Client: The target is a thioredoxin domain-containing protein from Chlorella.

Target sequence: MGAALSSQGYDGQSQLGAKLASKQPLLVAFMSPQCGLCASLRPALTEVTRQMASSGSNCRTQVAFLNAQQDKLWAPEMLAFSIETVPCFVLLDSSGRAVCKTPPPRGRQQMEAALREMAEHADTLARR

Starting minibinder: MSEEEKKMYKLMEKYAKRILKLSEEKPAEEWAEIVIKIYPLRIEFFDELADNFDMKNPKTKKLIKKVYKDFLDFVHDVIEAKANQ

The two are predicted to dock like this:
Amino acid sequence: MGAALSSQGYDGQSQLGAKLASKQPLLVAFMSPQCGLCASLRPALTEVTRQMASSGSNCRTQVAFLNAQQDKLWAPEMLAFSIETVPCFVLLDSSGRAVCKTPPPRGRQQMEAALREMAEHADTLARR
Amino acid sequence: MSEEEKKMYKLMEKYAKRILKLSEEKPAEEWAEIVIKIYPLRIEFFDELADNFDMKNPKTKKLIKKVYKDFLDFVHDVIEAKANQ
């Protein structure tokens, strides 16, 4: 898998910029293709993405997938959001400001619960 | 505001002016091209911060984080404004 390439399920700079410009809430997922916990979260992440795509009639929370191993590309954002370990999810409101971040990962169940809680928060922001 | 923090914001101003100039070069319908030209400048700014200030000093790193977050907010505001024209 060409996980270092931005086109293989990960957003590049232009895709992230477009999503930030959409005026929608944005869930930013800092993940790594070589991270076992990240891989184990894929079903929950897929469900959350589907849920947010089908919520609210006026707004739709978008999801951006950032490859944390592209550190030259994302180090500034990882510093700004205090991303120290992956997986980590940050919810941005429609103005691009961070409103919450998942806790440090301690296991799949803990992160799935955190992700679902974030998706519910995102649905609240989207209904505005 | 410390002299170090003032220097960081002055550097930010240099990049902010370049971003505004670039954002005015194209009509709103071409916002993707504007994003492509503007967004990478955040990396140039960050690199210049890291080159001119000691990222290993915790106090300096905290200031860089603050200044960079303000810069990101500015970049996002520019991109958002163009997307809505």

Consultant: All structures and binding outcomes here are computer predictions, not measurements.

Client: The first round is V35E/I43A. Binder V35 rests on target G17, and I43 on target L73. Does this make a better binder?

Consultant: No, a worse one is predicted, with no reliable pose. Adding charge at one hydrophobic contact and shrinking another could both hurt. The starting sequence remains the working design.

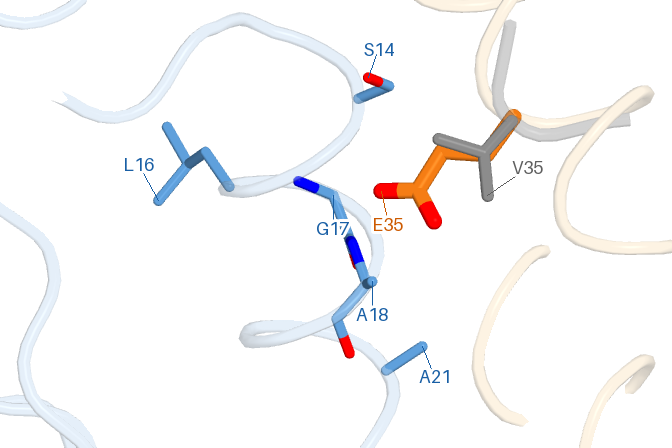
V35E overlaid on the earlier pose near target G17 and A18, with the old side chain gray, the new orange and target residues blue. Each close-up shows one of several predicted models, with close polar atoms joined by dashes; some don't hold up in repeat predictions, and the text doesn't count them.

Client: Binder H76 lies against target L20. Is complex formation favoured or disfavoured by H76F?

Consultant: Favoured, in the model, so H76F enters the working design. Phenylalanine keeps that contact, and its nonpolar ring probably suits leucine better.

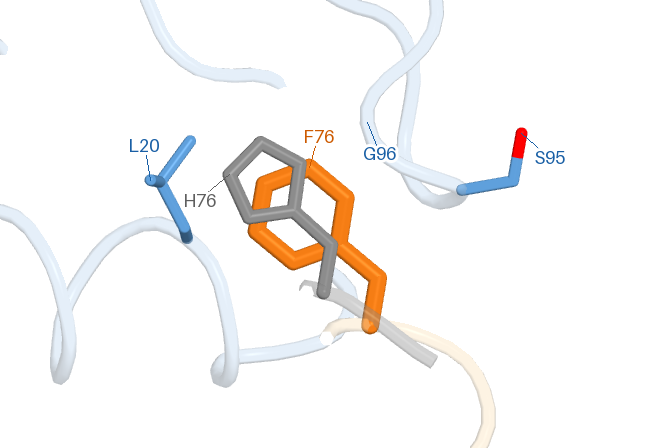
H76F beside target L20, S95 and G96.

Client: Binder R42 hydrogen-bonds to target Q13 and the L73 backbone and forms a salt bridge with E77; F76 touches target L20. Does R42S/F76H tend to improve or spoil binding?

Consultant: It is predicted to spoil it badly, leaving no dependable pose. The starting design docks with H76, which points to the loss of arginine's polar network.

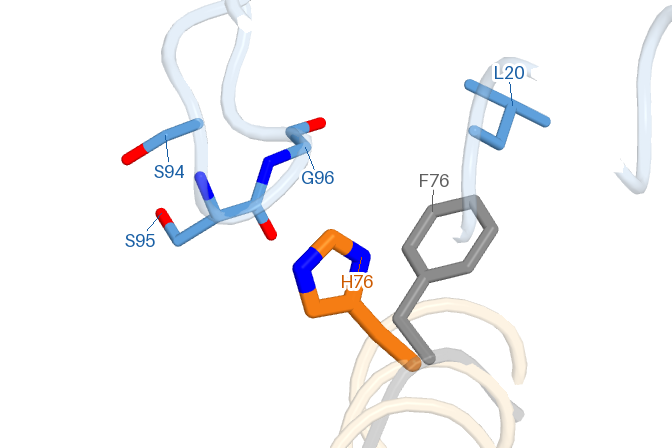
F76H overlaid on the earlier pose near target L20 and G96.

Client: Binder I43 touches target L73 and P76, while binder D73 pairs with target R97. Does I43R/D73E give a better binder?

Consultant: No, a worse one, by prediction. R43 hydrogen-bonds to the target backbone at K72 and L73, and E73 keeps the salt bridge. Binder Y39 and P40 lose target Q13, however, which may offset the gains.

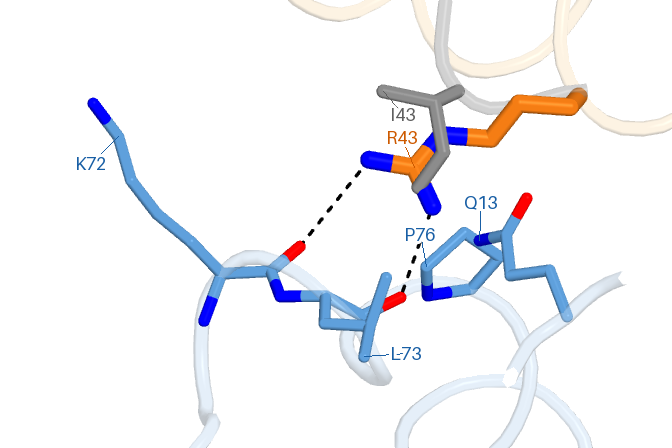
I43R near target K72, L73 and P76.

Client: Is complex formation favoured by I43R alone, replacing that same contact with target L73 and P76?

Consultant: Strongly disfavoured in the prediction, with no trustworthy pose. In this background, arginine apparently cannot stand in for isoleucine.

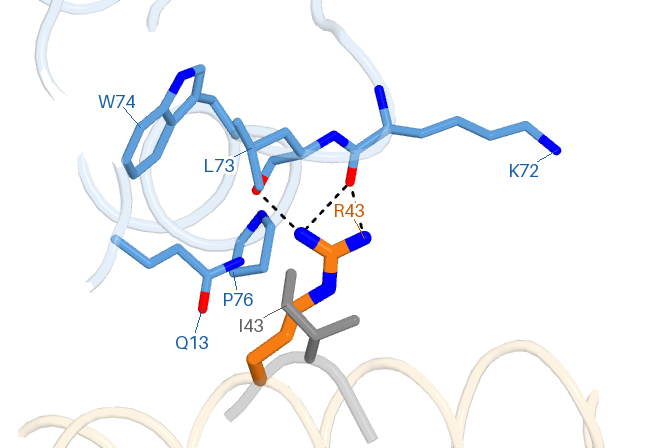
I43R near target Q13, L73 and P76.

Client: R42Q/I43V alters the binder's links to target Q13, L73, P76 and E77. Does it improve or spoil binding?

Consultant: Modelled binding suffers greatly, and no clear pose emerges. Uncharged glutamine cannot form the salt bridge, though the smaller valine may contribute too.

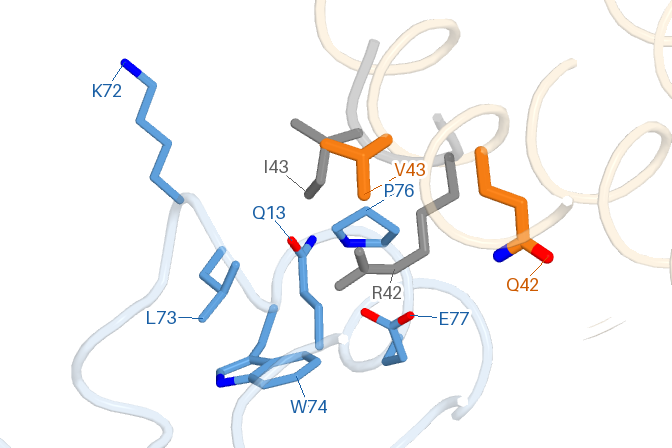
R42Q/I43V near target Q13, L73 and E77.

Client: Binder P40 touches target Q13, and I43 target L73 and P76. Does P40H/I43A make a better binder?

Consultant: No, the prediction is worse. H40 keeps Q13 and hydrogen-bonds to target S14, but A43 only grazes Q13, and binder Y68 loses its hydrogen bond to target E77. Alanine is probably too short to fill isoleucine's place.

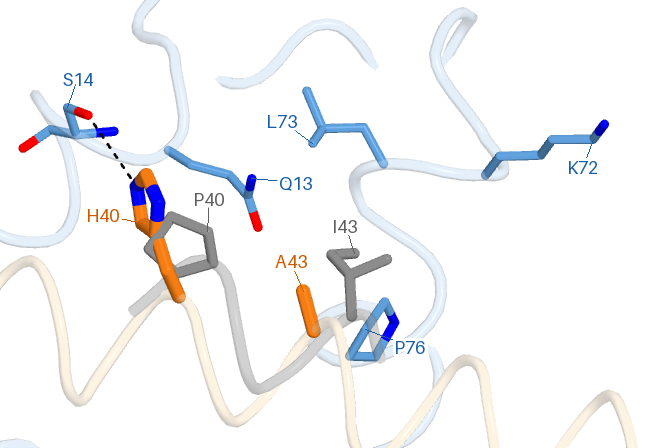
P40H/I43A near target Q13, S14 and L73.

Client: With binder R42 bonded to target Q13, L73 and E77, and F76 on target L20, is association favoured by R42V/F76W?

Consultant: It is predicted to be heavily disfavoured, with no settled pose. Valine cannot make arginine's bonds, so tryptophan's own effect is unclear.

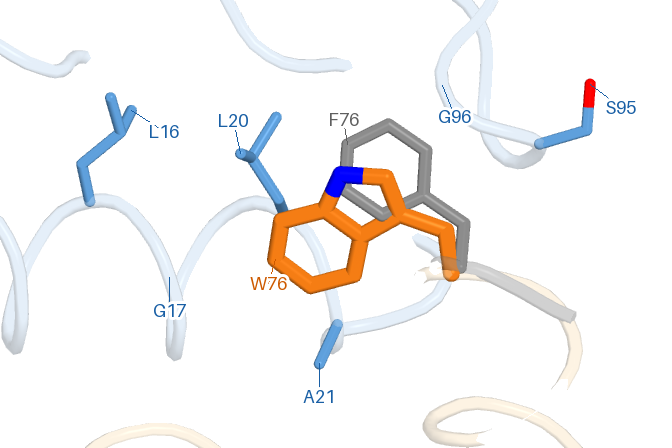
F76W overlaid on the earlier pose near target L20, S95 and G96.

Client: R42V/K65G replaces that arginine and binder K65, which touches target L79 and A80 and hydrogen-bonds to S82. Does binding improve or suffer?

Consultant: It suffers severely in the model, again without a credible pose. Both side chains' polar bonds are forfeited, and glycine may also loosen the binder's third helix.

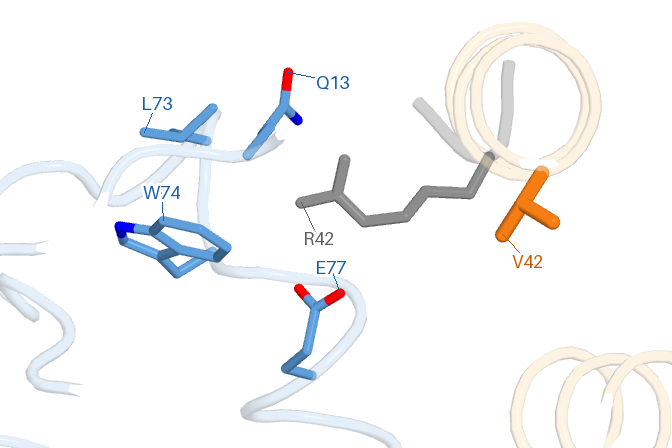
R42V near target Q13, L73 and E77.

Client: Binder S23, in the first helix, has no lasting target contact; I43 sits on target L73 and P76. Does S23A/I43R make a better binder?

Consultant: Yes, a far better one is predicted, and it becomes the working design. The pose shifts: R43 touches target Q13, L73 and P76, hydrogen-bonds to the L73 backbone and pairs with E77. Binder V35 moves onto target L20 and A21.

Since I43R alone fares poorly, S23A makes the difference, yet A23 also lacks steady target contact. Alanine may stabilize its helix, but the contacts cannot explain the rescue.

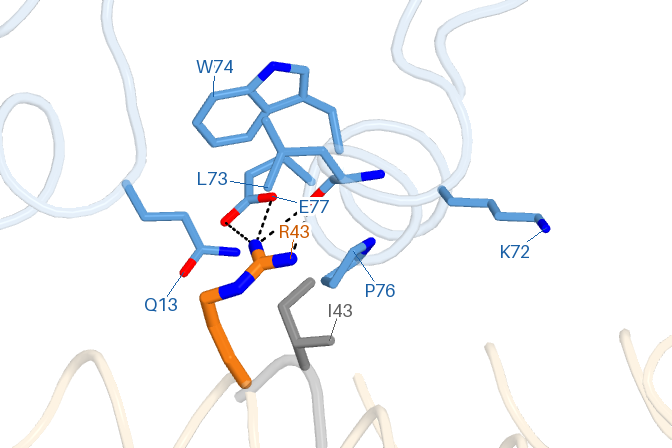
I43R near target Q13, L73, P76 and E77.

Client: Binder A16 has no steady target contact, and W31 rests on target A21 and K23. Is complex formation favoured by A16Q/W31Y?

Consultant: Strongly disfavoured, the model says. Y31 retains only K23, and binder Y39 loses target Q13 and G17. Q16 stays off the interface but might disturb the binder's own packing; the edits are not separated here.

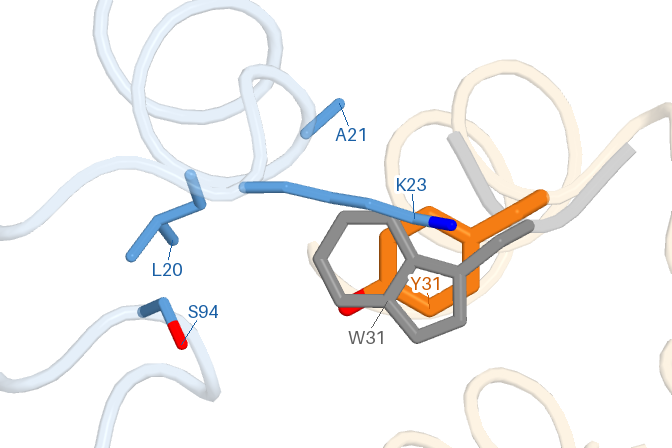
W31Y near target A21 and K23.

Client: Binder R43 engages target Q13, L73, P76 and E77, while K69 brushes target A80 and S82. Does R43K/K69E improve or spoil binding?

Consultant: It tends to spoil predicted binding. K43 touches L73 and P76 and bonds to the target K72 backbone, but loses Q13 and E77, which binder R42 picks up. E69 just skims A80. Lysine may lack arginine's ability to bridge several partners, though the charge reversal could also matter.

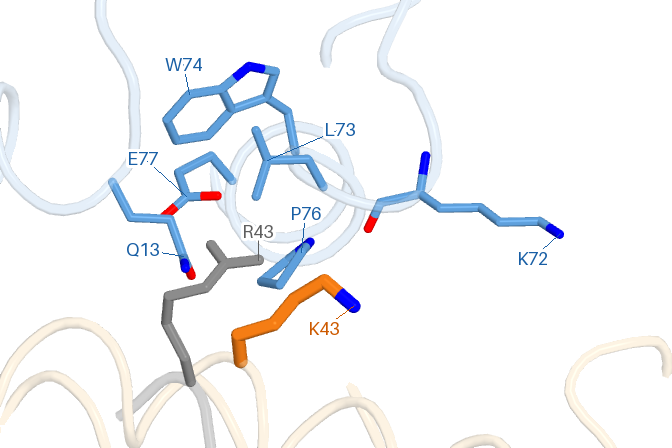
R43K near target K72, L73 and E77.

Client: Binder L72 grazes target A80. E80 touches target S95 and pairs with R97, close to the like-charged D93. Does L72A/E80Q make a better binder?

Consultant: No, a much worse one is expected, with no convincing pose. Any relief of repulsion may be outweighed by losing the salt bridge or leucine's bulk.

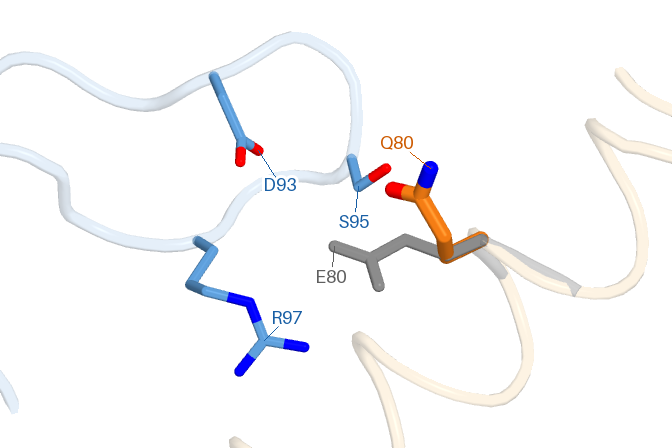
E80Q overlaid on the earlier pose near target D93, S95 and R97.

Client: Binder F46 covers target A75, P76 and L79. Is association favoured or disfavoured by F46L?

Consultant: Sharply disfavoured in the prediction; no reliable pose remains. Leucine is hydrophobic too, so this patch probably needs the broad aromatic ring.

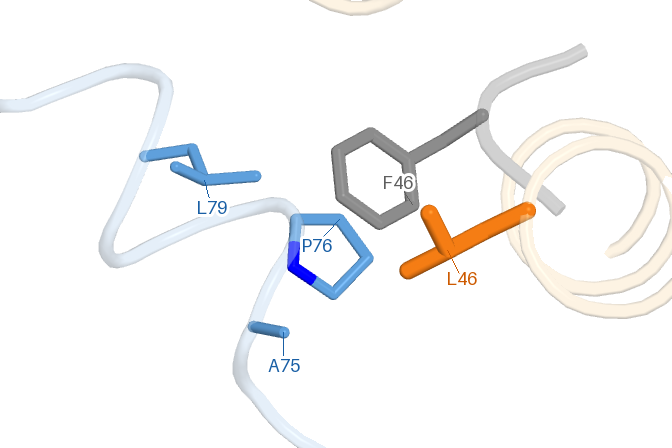
F46L near target A75, P76 and L79.

Client: Binder W31 touches target A21 and K23, and P40 now has no steady contact. Does W31Y/P40N improve or spoil binding?

Consultant: It improves predicted binding, and both edits join the working design. Y31 keeps K23, N40 brushes target Q13, binder R43 gains a hydrogen bond to Q13, and I36 reaches target A18. Removing proline may relax the second helix. W31Y fares badly alongside A16Q, so its effect appears to depend on its partner.

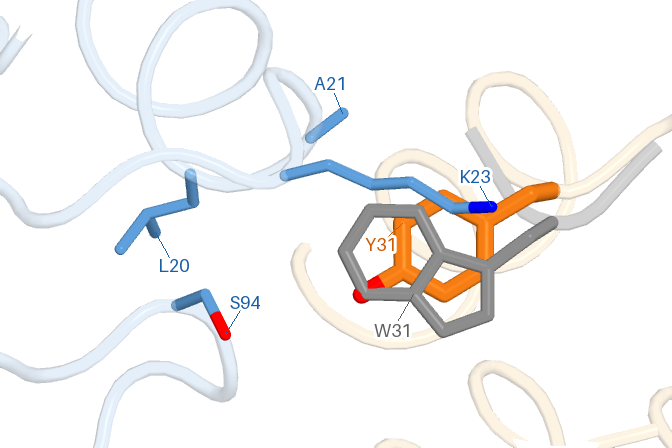
W31Y near target L20, A21 and K23.

Client: Binder I19 has no lasting target contact, and D73 pairs with target R97. Does I19V/D73E make a better binder?

Consultant: No, it is predicted to be about the same, so the working design stands. V19 stays off the interface and E73 keeps the salt bridge, suggesting either acid serves here.

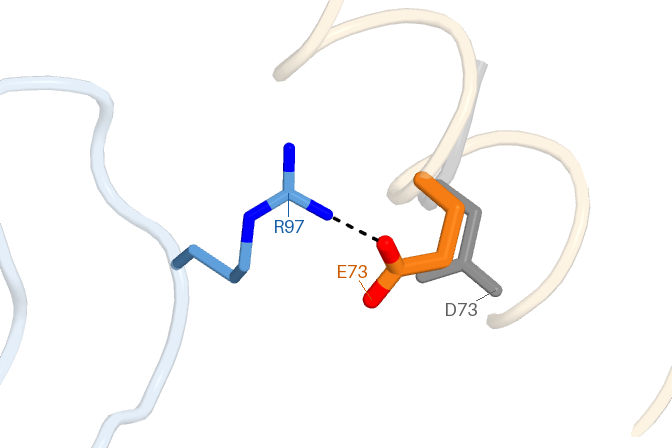
D73E beside target R97.

Client: Binder A28, in a loop, makes no steady contact; K69 rests on target A80. Is complex formation favoured or disfavoured by A28S/K69N?

Consultant: Neither; the prediction hardly moves, and the edits are not kept. S28 stays clear and N69 only grazes A80, so that contact probably matters little.

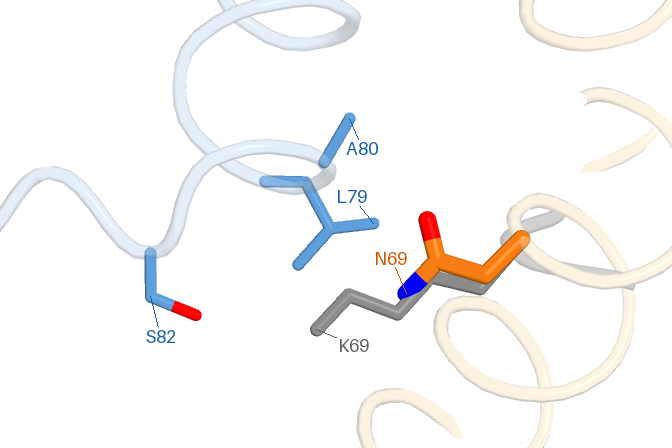
K69N near target L79, A80 and S82.

Client: Binder Y39 touches target L16, G17 and L20 and hydrogen-bonds to E77. K65 touches target L79 and bonds to S82. Does Y39L/K65L improve or spoil binding?

Consultant: It spoils computed binding badly, leaving no dependable pose. Leucine can make neither hydrogen bond, a plausible cause, though either edit could be responsible.

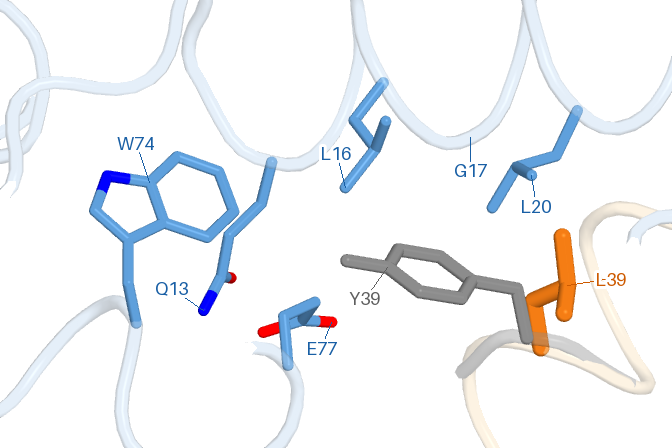
Y39L near target L16, G17, L20 and E77.

Client: Which design is best overall?

Consultant: The one carrying S23A/W31Y/P40N/I43R/H76F. Its predicted binding is far better than the start's, with a confidently modelled interface.

Final sequence: MSEEEKKMYKLMEKYAKRILKLAEEKPAEEYAEIVIKIYNLRREFFDELADNFDMKNPKTKKLIKKVYKDFLDFVFDVIEAKANQ

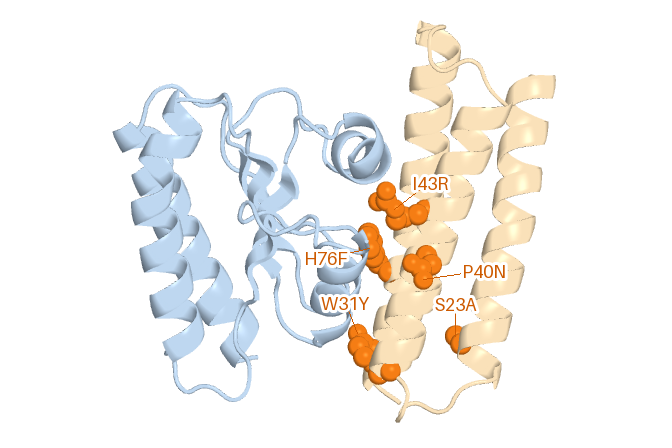
The final complex, with the target pale blue, the binder pale orange and side chains differing from the start as orange spheres.

Client: What does this target want from a binder?

Consultant: The predictions favour arginines at binder positions 42 and 43 facing target E77, with R43 also bonding to Q13 and the L73 backbone. R43 helps only in the designs carrying A23.

They also favour aromatic rings: binder F46 over target A75, P76 and L79, Y39 against target L16, G17 and L20, and F76, which ends up beside target G96 and R97. Binder V35 and I36 supply nonpolar packing around target A21, K65 bonds to target S82, and the acidic binder residues D73, D77 and E80 meet target R97.

The predictions argue against replacing binder R42, shrinking F46 to leucine or putting alanine at 43. Paired edits suggest caution at binder Y39, K65 and E80, while asparagine at 69 and glutamate at 73 appear tolerated.